Computed notes on a minibinder against a GIY-YIG nuclease family protein

The most distinctive residue at this site is a phenylalanine near the end of a helix on the target, an aromatic ring lying among charged and polar neighbors. The target is a GIY-YIG nuclease family protein from the PVC group, and the binder is a minibinder of 94 residues. GIY-YIG domains are best known from enzymes that cut DNA.

Target sequence: MARVSLSESISASDPRPAAYALLSASRQYIYKGACRNLKERLRDHQAGRCPKTRHRRPLELLHFEYCRDYSEALKMETFLKSGQGRKMLKSLLSE
Starting binder sequence: MSLLEEAERAVEEIRRASDYRELRRLSDEVVARLAEERDLDVLDRLFEIAVEQRSKVPIIILAGVANRVAGEDPALAARAESLIGRFEELEAQQ

The two are predicted to dock like this:
Amino acid sequence: MARVSLSESISASDPRPAAYALLSASRQYIYKGACRNLKERLRDHQAGRCPKTRHRRPLELLHFEYCRDYSEALKMETFLKSGQGRKMLKSLLSE
Amino acid sequence: MSLLEEAERAVEEIRRASDYRELRRLSDEVVARLAEERDLDVLDRLFEIAVEQRSKVPIIILAGVANRVAGEDPALAARAESLIGRFEELEAQQ
């Protein structure tokens, strides 16, 4: 299997601040977010508690970066939403 | 230029930052200014901008201020955290 399920990602993740990107099953949609607790936030996405991704499930964790605090996670999220960030995320799909 | 105008300009500059290094530098700079001046009206204005523009850039600044002053000015940190929470509640309702 070339991809790890969201359940497996949740199991492997820590309850730490992070910026992250989720890939839809269609591979046409990449959600970018920031959170105070990655493990909890991924559980929310899996459970359909996040309206913006609810209809895009199943999801895969494409990328994440633990951050020192929530402010840093928000800065990284802003980068992931930029043209440079989008280009970087798209490059991960070709691997 | 008033502190309020400085904060408003900083939001625009951060929004337009070309890379992460520039975004971080601009954010840290305005955070330091606001942590020194401790003006509650400017924090409130940042929240208003976040809601008006549907933008997390002012939230980056508020979170930075809260972190910077947490041990020295708990009341200011609490105001910033309260504003962040209000923004997050509004986002959750969309």
């Amino acid at each position: 299997m070339a991809r790890v399920s969201l359940s497996e990602s949740i199991s492997a993740s820590d309850p730490r601040p992070a910026a992250y990107a989720l890939l839809s099953a269609s591979r046409q949609y990449i959600y970018k977010g920031a959170c105070r607790n990655l493990k909890e936030r991924l559980r929310d996405h899996q459970a359909g508690r996040c309206p913006k991704t609810r209809h895009r499930r199943p999801l895969e964790l494409l990328h994440f970066e633990y951050c020192r605090d929530y402010s840093e996670a928000l800065k990284m999220e802003t980068f992931l939403k930029s043209g440079q960030g989008r280009k970087m995320l798209k490059s991960l799909l070709s691997e | 230029m008033s502190l309020l105008e400085e904060a408003e300009r900083a939001v625009e500059e951060i929004r337009r930052a070309s890379d992460y290094r520039e975004l971080r530098r601009l954010s840290d700079e305005v955070v330091a200014r606001l942590a020194e001046e401790r003006d509650l009206d400017v924090l409130d204005r940042l929240f208003e901008i976040a809601v008006e523009q549907r933008s997390k850039v002012p939230i980056i600044i508020l979170a930075g201020v809260a972190n910077r002053v947490a041990g020295e000015d708990p009341a200011l940190a609490a105001r910033a955290e309260s504003l962040i929470g209000r923004f997050e509640e509004l986002e959750a309702q969309q």

The phenylalanine is the target's Phe79. Along the same helix lie Glu72, Leu74, Lys75 and Met76, so the surface mixes greasy patches with both charges. In the starting design, helix 2 of the binder brings Tyr20 against Lys75, Met76 and Phe79, Leu23 against Lys75 and Thr78, and Arg24 and Asp28 into salt bridges with Glu72 and Lys75 respectively. Helix 4 lays Ile59, Ile60 and Ala63 along Leu74, Lys75 and Ser71. On helix 5, Glu88 pairs with the target's Arg36 and hydrogen-bonds to Tyr70. Structures and rankings alike are computed from predicted complexes, not measured, and whether any of these designs really binds is unknown. The starting design is the first current lead.

The first variant is S18D, in the loop before helix 2. Ser18 makes a hydrogen bond from its backbone to the target's Gln84. The variant ranks level with the current lead, which stays unchanged. Asp18 keeps that backbone bond, and its side chain adds hydrogen bonds to Ser82 and to the backbone of Gly83 and Gln84. The extra polar contacts probably bring little net gain because they replace contacts with water.

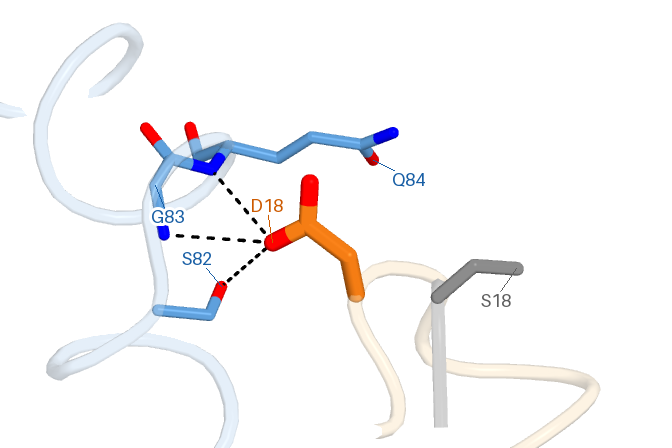
S18D with the target's Ser82, Gly83 and Gln84; the old side chain is gray, the new one orange and the target's residues blue. These views use one predicted model apiece and draw its polar contacts as dashes; a bond that most other predictions lack is treated as absent in the text.

I59W changes a helix 4 residue whose side chain rests against the target's Leu74. Predicted affinity is far lower, and the current lead stands. The prediction no longer settles on a reliable placement, so no new contacts can be read. Tryptophan is much bulkier than isoleucine, and the likely trouble is a lack of room.

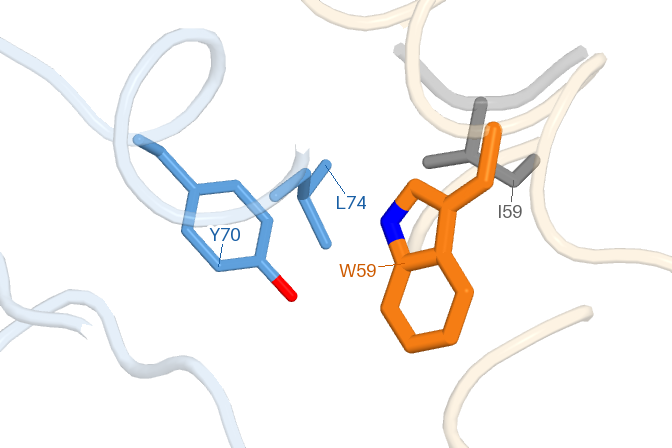
I59W with the target's Tyr70 and Leu74.

S27Y is a substitution on helix 2, where Ser27 only grazes the target's Lys75. This variant ranks far lower and is not carried forward. Again the binder has no trustworthy position on the target. A large ring in place of a small side chain may crowd this part of the interface.

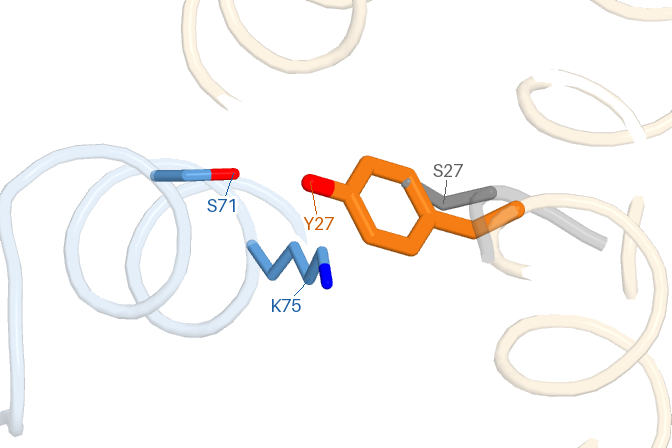
S27Y, laid onto the earlier design's pose, with the target's Ser71 and Lys75.

In E81D, the substitution is on helix 5. Glu81 makes only slight contact with the target's Arg36. The variant ranks far lower, so the lead does not change, and its predicted placement is unreliable. The charge is the same and the side chain one carbon shorter; so light a contact does not explain so large a fall.

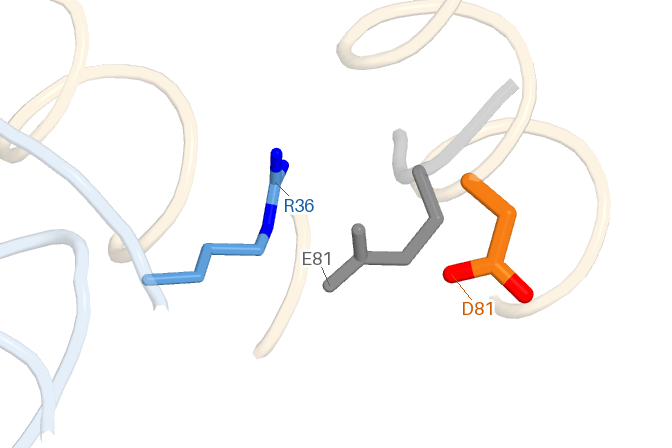
E81D, laid onto the earlier design's pose, with the target's Arg36.

A63G removes a single methyl group from helix 4, one that sits against the target's Ser71. Predicted affinity falls far below that of the current lead, which is kept. No dependable pose remains to inspect. Glycine gives up the small contact and also makes a helix more flexible, which may be why so small a change costs so much.

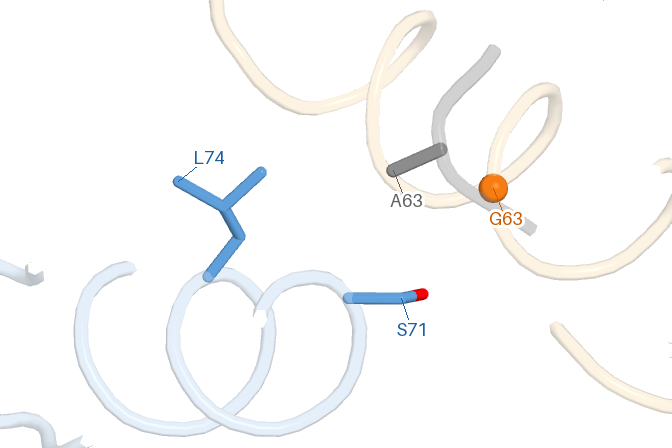
A63G with the target's Ser71 and Leu74.

The next variant combines D19E, Y20R and R24E. Asp19 lies at the edge of Gln84; Tyr20 hydrogen-bonds to Glu72 and covers Lys75, Met76 and Phe79; Arg24 forms a salt bridge with Glu72. Together the three substitutions rank lower, and none is kept. Arg20 finds a salt bridge with the target's Glu65 and still touches Met76 and Phe79, but Glu24 now sits near Glu72, acid beside acid, and Ser18 loses its backbone bond to Gln84. That repulsion is a plausible cost, though the three changes cannot be separated here.

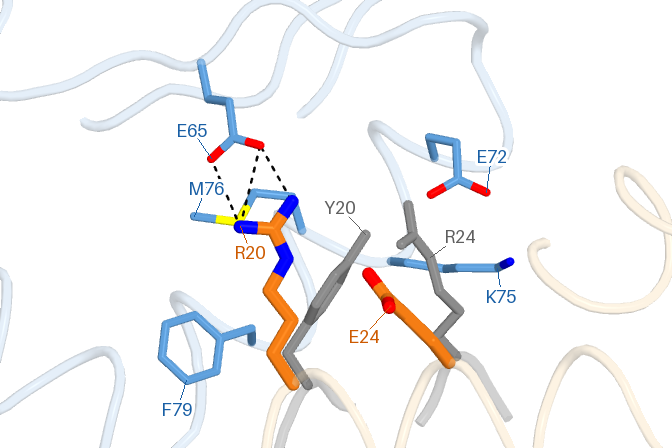
Y20R and R24E with the target's Glu65, Glu72, Lys75, Met76 and Phe79.

Another triple variant joins S18D, Y20F and A92E. Ser18 offers its backbone bond to Gln84, Tyr20 has the contacts just described, and Ala92, on helix 5, has no steady contact with the target. This variant ranks higher and becomes the current lead, carrying Asp18, Phe20 and Glu92. Phe20 keeps Lys75, Met76 and Phe79 while giving up the hydrogen bond to Glu72; Asp18 keeps the backbone bond, and Glu92 gains no steady contact. Since S18D alone changes little, the gain probably needs Y20F, A92E or the combination, and which of these matters stays open.

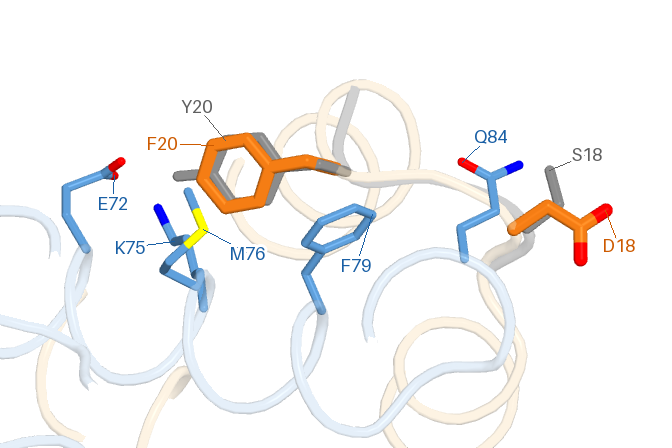
Y20F and S18D with the target's Glu72, Lys75, Met76, Phe79 and Gln84.

S27D returns to helix 2, where Ser27 still only brushes Lys75. The variant ranks lower, and Ser27 stays. Yet Asp27 forms a salt bridge with Lys75, and Asp18 gains a hydrogen bond to Ser82, so the contacts do not explain the loss. Lys75 already has an acidic partner in Asp28, and a second may add little.

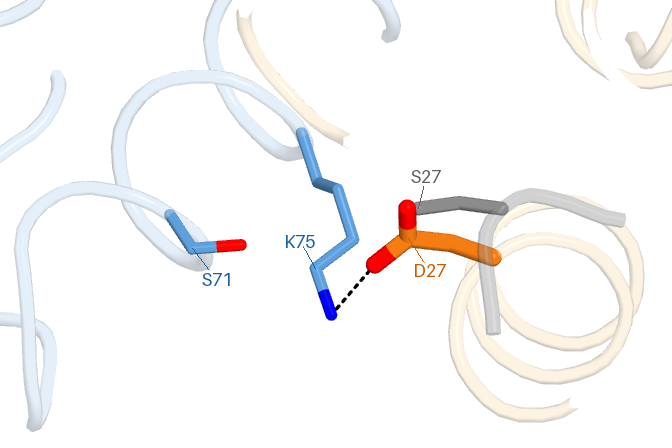
S27D with the target's Ser71 and Lys75.

With F20D, the substitution falls on the ring that covers Lys75, Met76 and Phe79. Predicted affinity is lower, and Phe20 is retained. Asp20 only skims Lys75 and Phe79 and loses Met76. Elsewhere Arg24 leans on Lys75 and Glu81 gains a salt bridge with Arg36, but these do not make up the difference. A small charged group is a poor match for a greasy patch.

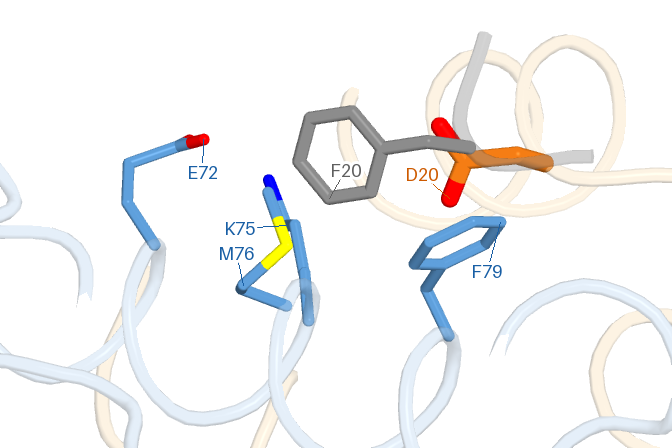
F20D with the target's Glu72, Lys75, Met76 and Phe79.

E88S alters helix 5 where Glu88 holds a salt bridge with the target's Arg36 and a hydrogen bond to Tyr70. The variant ranks far lower and is set aside. The prediction gives no firm placement. Serine carries no charge to pair with Arg36, which is the likely reason.

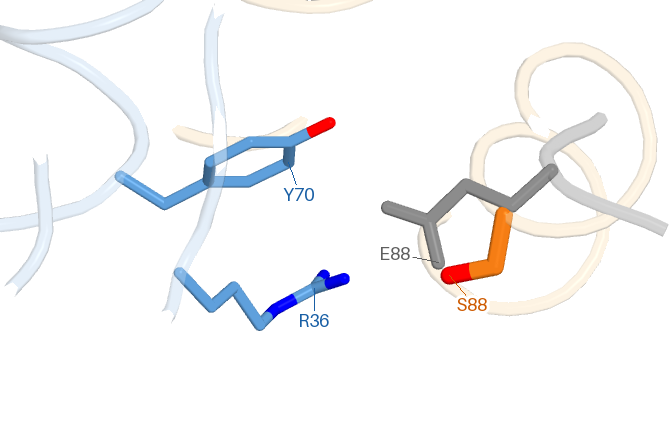
E88S, laid onto the earlier design's pose, with the target's Arg36 and Tyr70.

L23I swaps one aliphatic side chain for another of equal size on helix 2, where Leu23 touches Lys75 and Thr78. This variant ranks far higher, and Ile23 joins the current lead. It keeps both contacts and reaches Phe79 as well, while Asp18 loses its backbone bond to Gln84. The added greasy contact with the ring probably helps, though it seems modest beside the size of the gain.

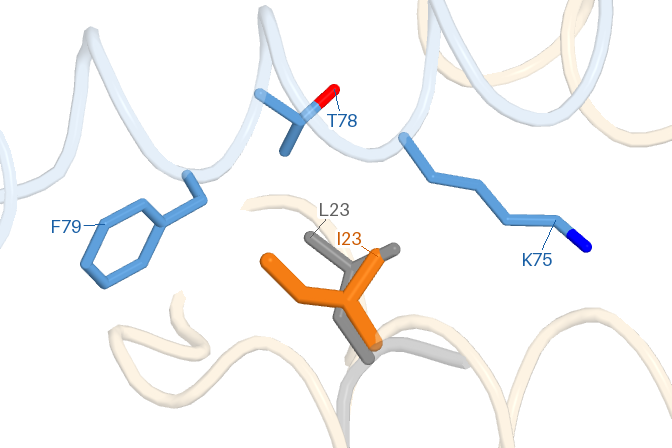
L23I with the target's Lys75, Thr78 and Phe79.

D18P, F20S and I60S come together in one variant. Asp18 lies against Gln84, Phe20 covers Lys75, Met76 and Phe79, and Ile60 rests on Leu74 and Lys75. The variant ranks lower, and the lead keeps all three original residues. Pro18 hardly meets Gln84, Ser20 holds only Phe79, and Ser60 holds only Leu74; Ile59 also loses Leu74, while Ser27 picks up Lys75. Lost hydrophobic surface is the probable cause, but the share of each substitution is unknown.

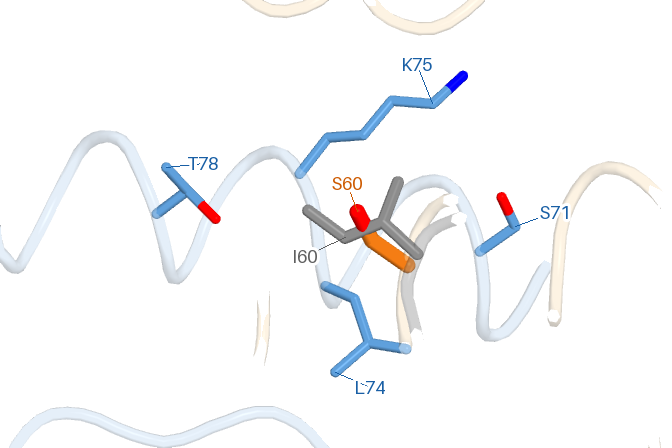
I60S with the target's Ser71, Leu74, Lys75 and Thr78.

R24S replaces the helix 2 arginine that forms a salt bridge with Glu72. Its rank matches that of the current lead, which remains in place with Arg24. Ser24 hydrogen-bonds to Lys75 instead. One polar contact seems to stand in for the other, so the salt bridge does not look essential in these predictions.

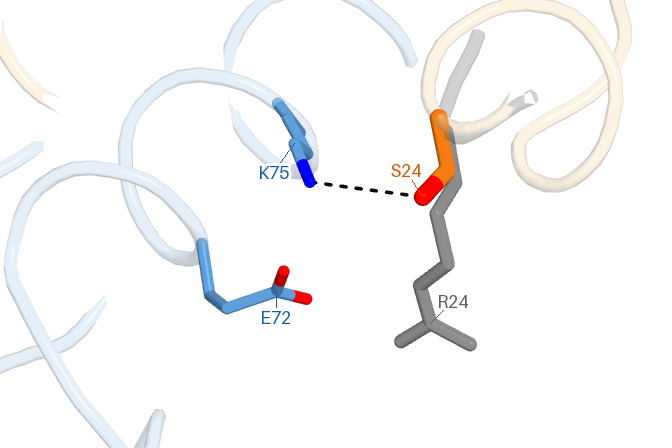
R24S with the target's Glu72 and Lys75.

I59L revisits the helix 4 residue that rests against Leu74. The variant ranks higher and becomes the current lead, now with Leu59. The contact with Leu74 is actually lighter than before, so the contacts do not explain the gain. Leucine does keep the size and greasy character of isoleucine.

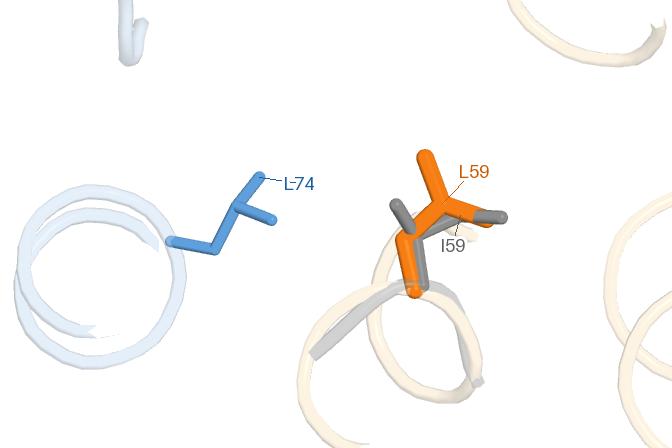
I59L with the target's Leu74.

I23D places an acid where Ile23 meets Lys75, Thr78 and Phe79. The variant ranks far lower, and Ile23 stays. Asp23 has no steady contact with the target, although the binder's Arg21 moves onto Phe79. A charged side chain cannot replace the lost hydrophobic contact, which likely accounts for the drop.

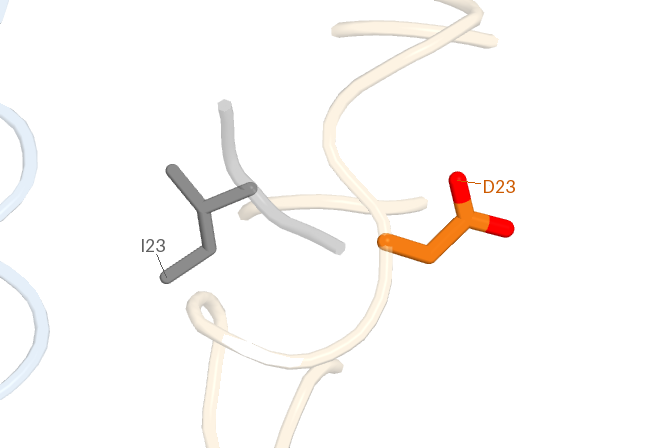
I23D, with the old binder laid onto the new pose; no target residue is close enough to be drawn.

E92D shortens an acid on helix 5 that lies at the margin of the target's Pro51. It ranks about even with the current lead, and Glu92 is kept. Asp92 has the same marginal contact, which fits the lack of any clear change.

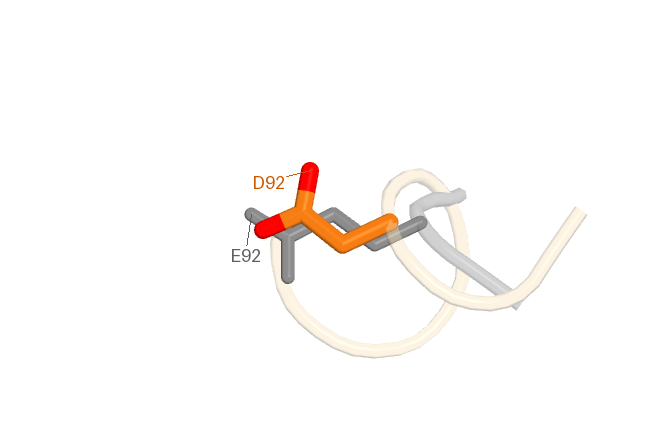
E92D; no target residue is close enough to be drawn.

The overall best is therefore the lead with Asp18, Phe20, Ile23, Leu59 and Glu92, and it ranks far higher than the starting design.

Final binder sequence: MSLLEEAERAVEEIRRADDFREIRRLSDEVVARLAEERDLDVLDRLFEIAVEQRSKVPLIILAGVANRVAGEDPALAARAESLIGRFEELEEQQ

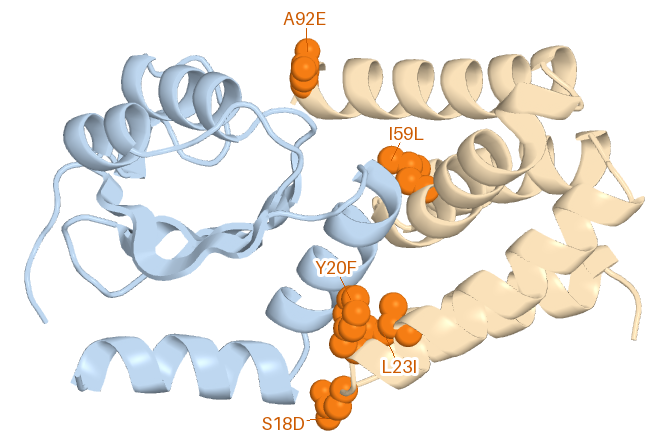
The whole final complex, with the target pale blue, the binder pale orange, and the side chains that differ from the start as orange spheres.

What this target wants, as far as the predictions favor anything, is a greasy center with charges matched around it. Position 23 should be aliphatic: isoleucine is favored over leucine, and aspartate is to be avoided. Position 20 suits an aromatic ring over Lys75, Met76 and Phe79; aspartate there is disfavored, while the edge of phenylalanine over tyrosine rests on a combined variant. Position 59 favors leucine over isoleucine and has no apparent place for tryptophan. Position 60 probably wants a hydrophobic side chain too, though serine was tried there only in company. Alanine suits position 63 and glycine does not, and at position 27 serine is favored over both tyrosine and aspartate.

On helix 5, keep glutamate at 88, facing Arg36 and Tyr70, and at 81, where even aspartate is disfavored for reasons the contacts leave unclear. Positions 18, 24 and 92 are more forgiving: serine or aspartate at 18, arginine or serine at 24, and glutamate or aspartate at 92 rank about alike, though an acid at 24 would face Glu72. In the final model Asp28 pairs with Lys75, Lys56 with Glu77 and Glu91 with Lys52, while Asn67 hydrogen-bonds to Asp69; none of these four was varied, so they are sensible to keep but unproven even by computation.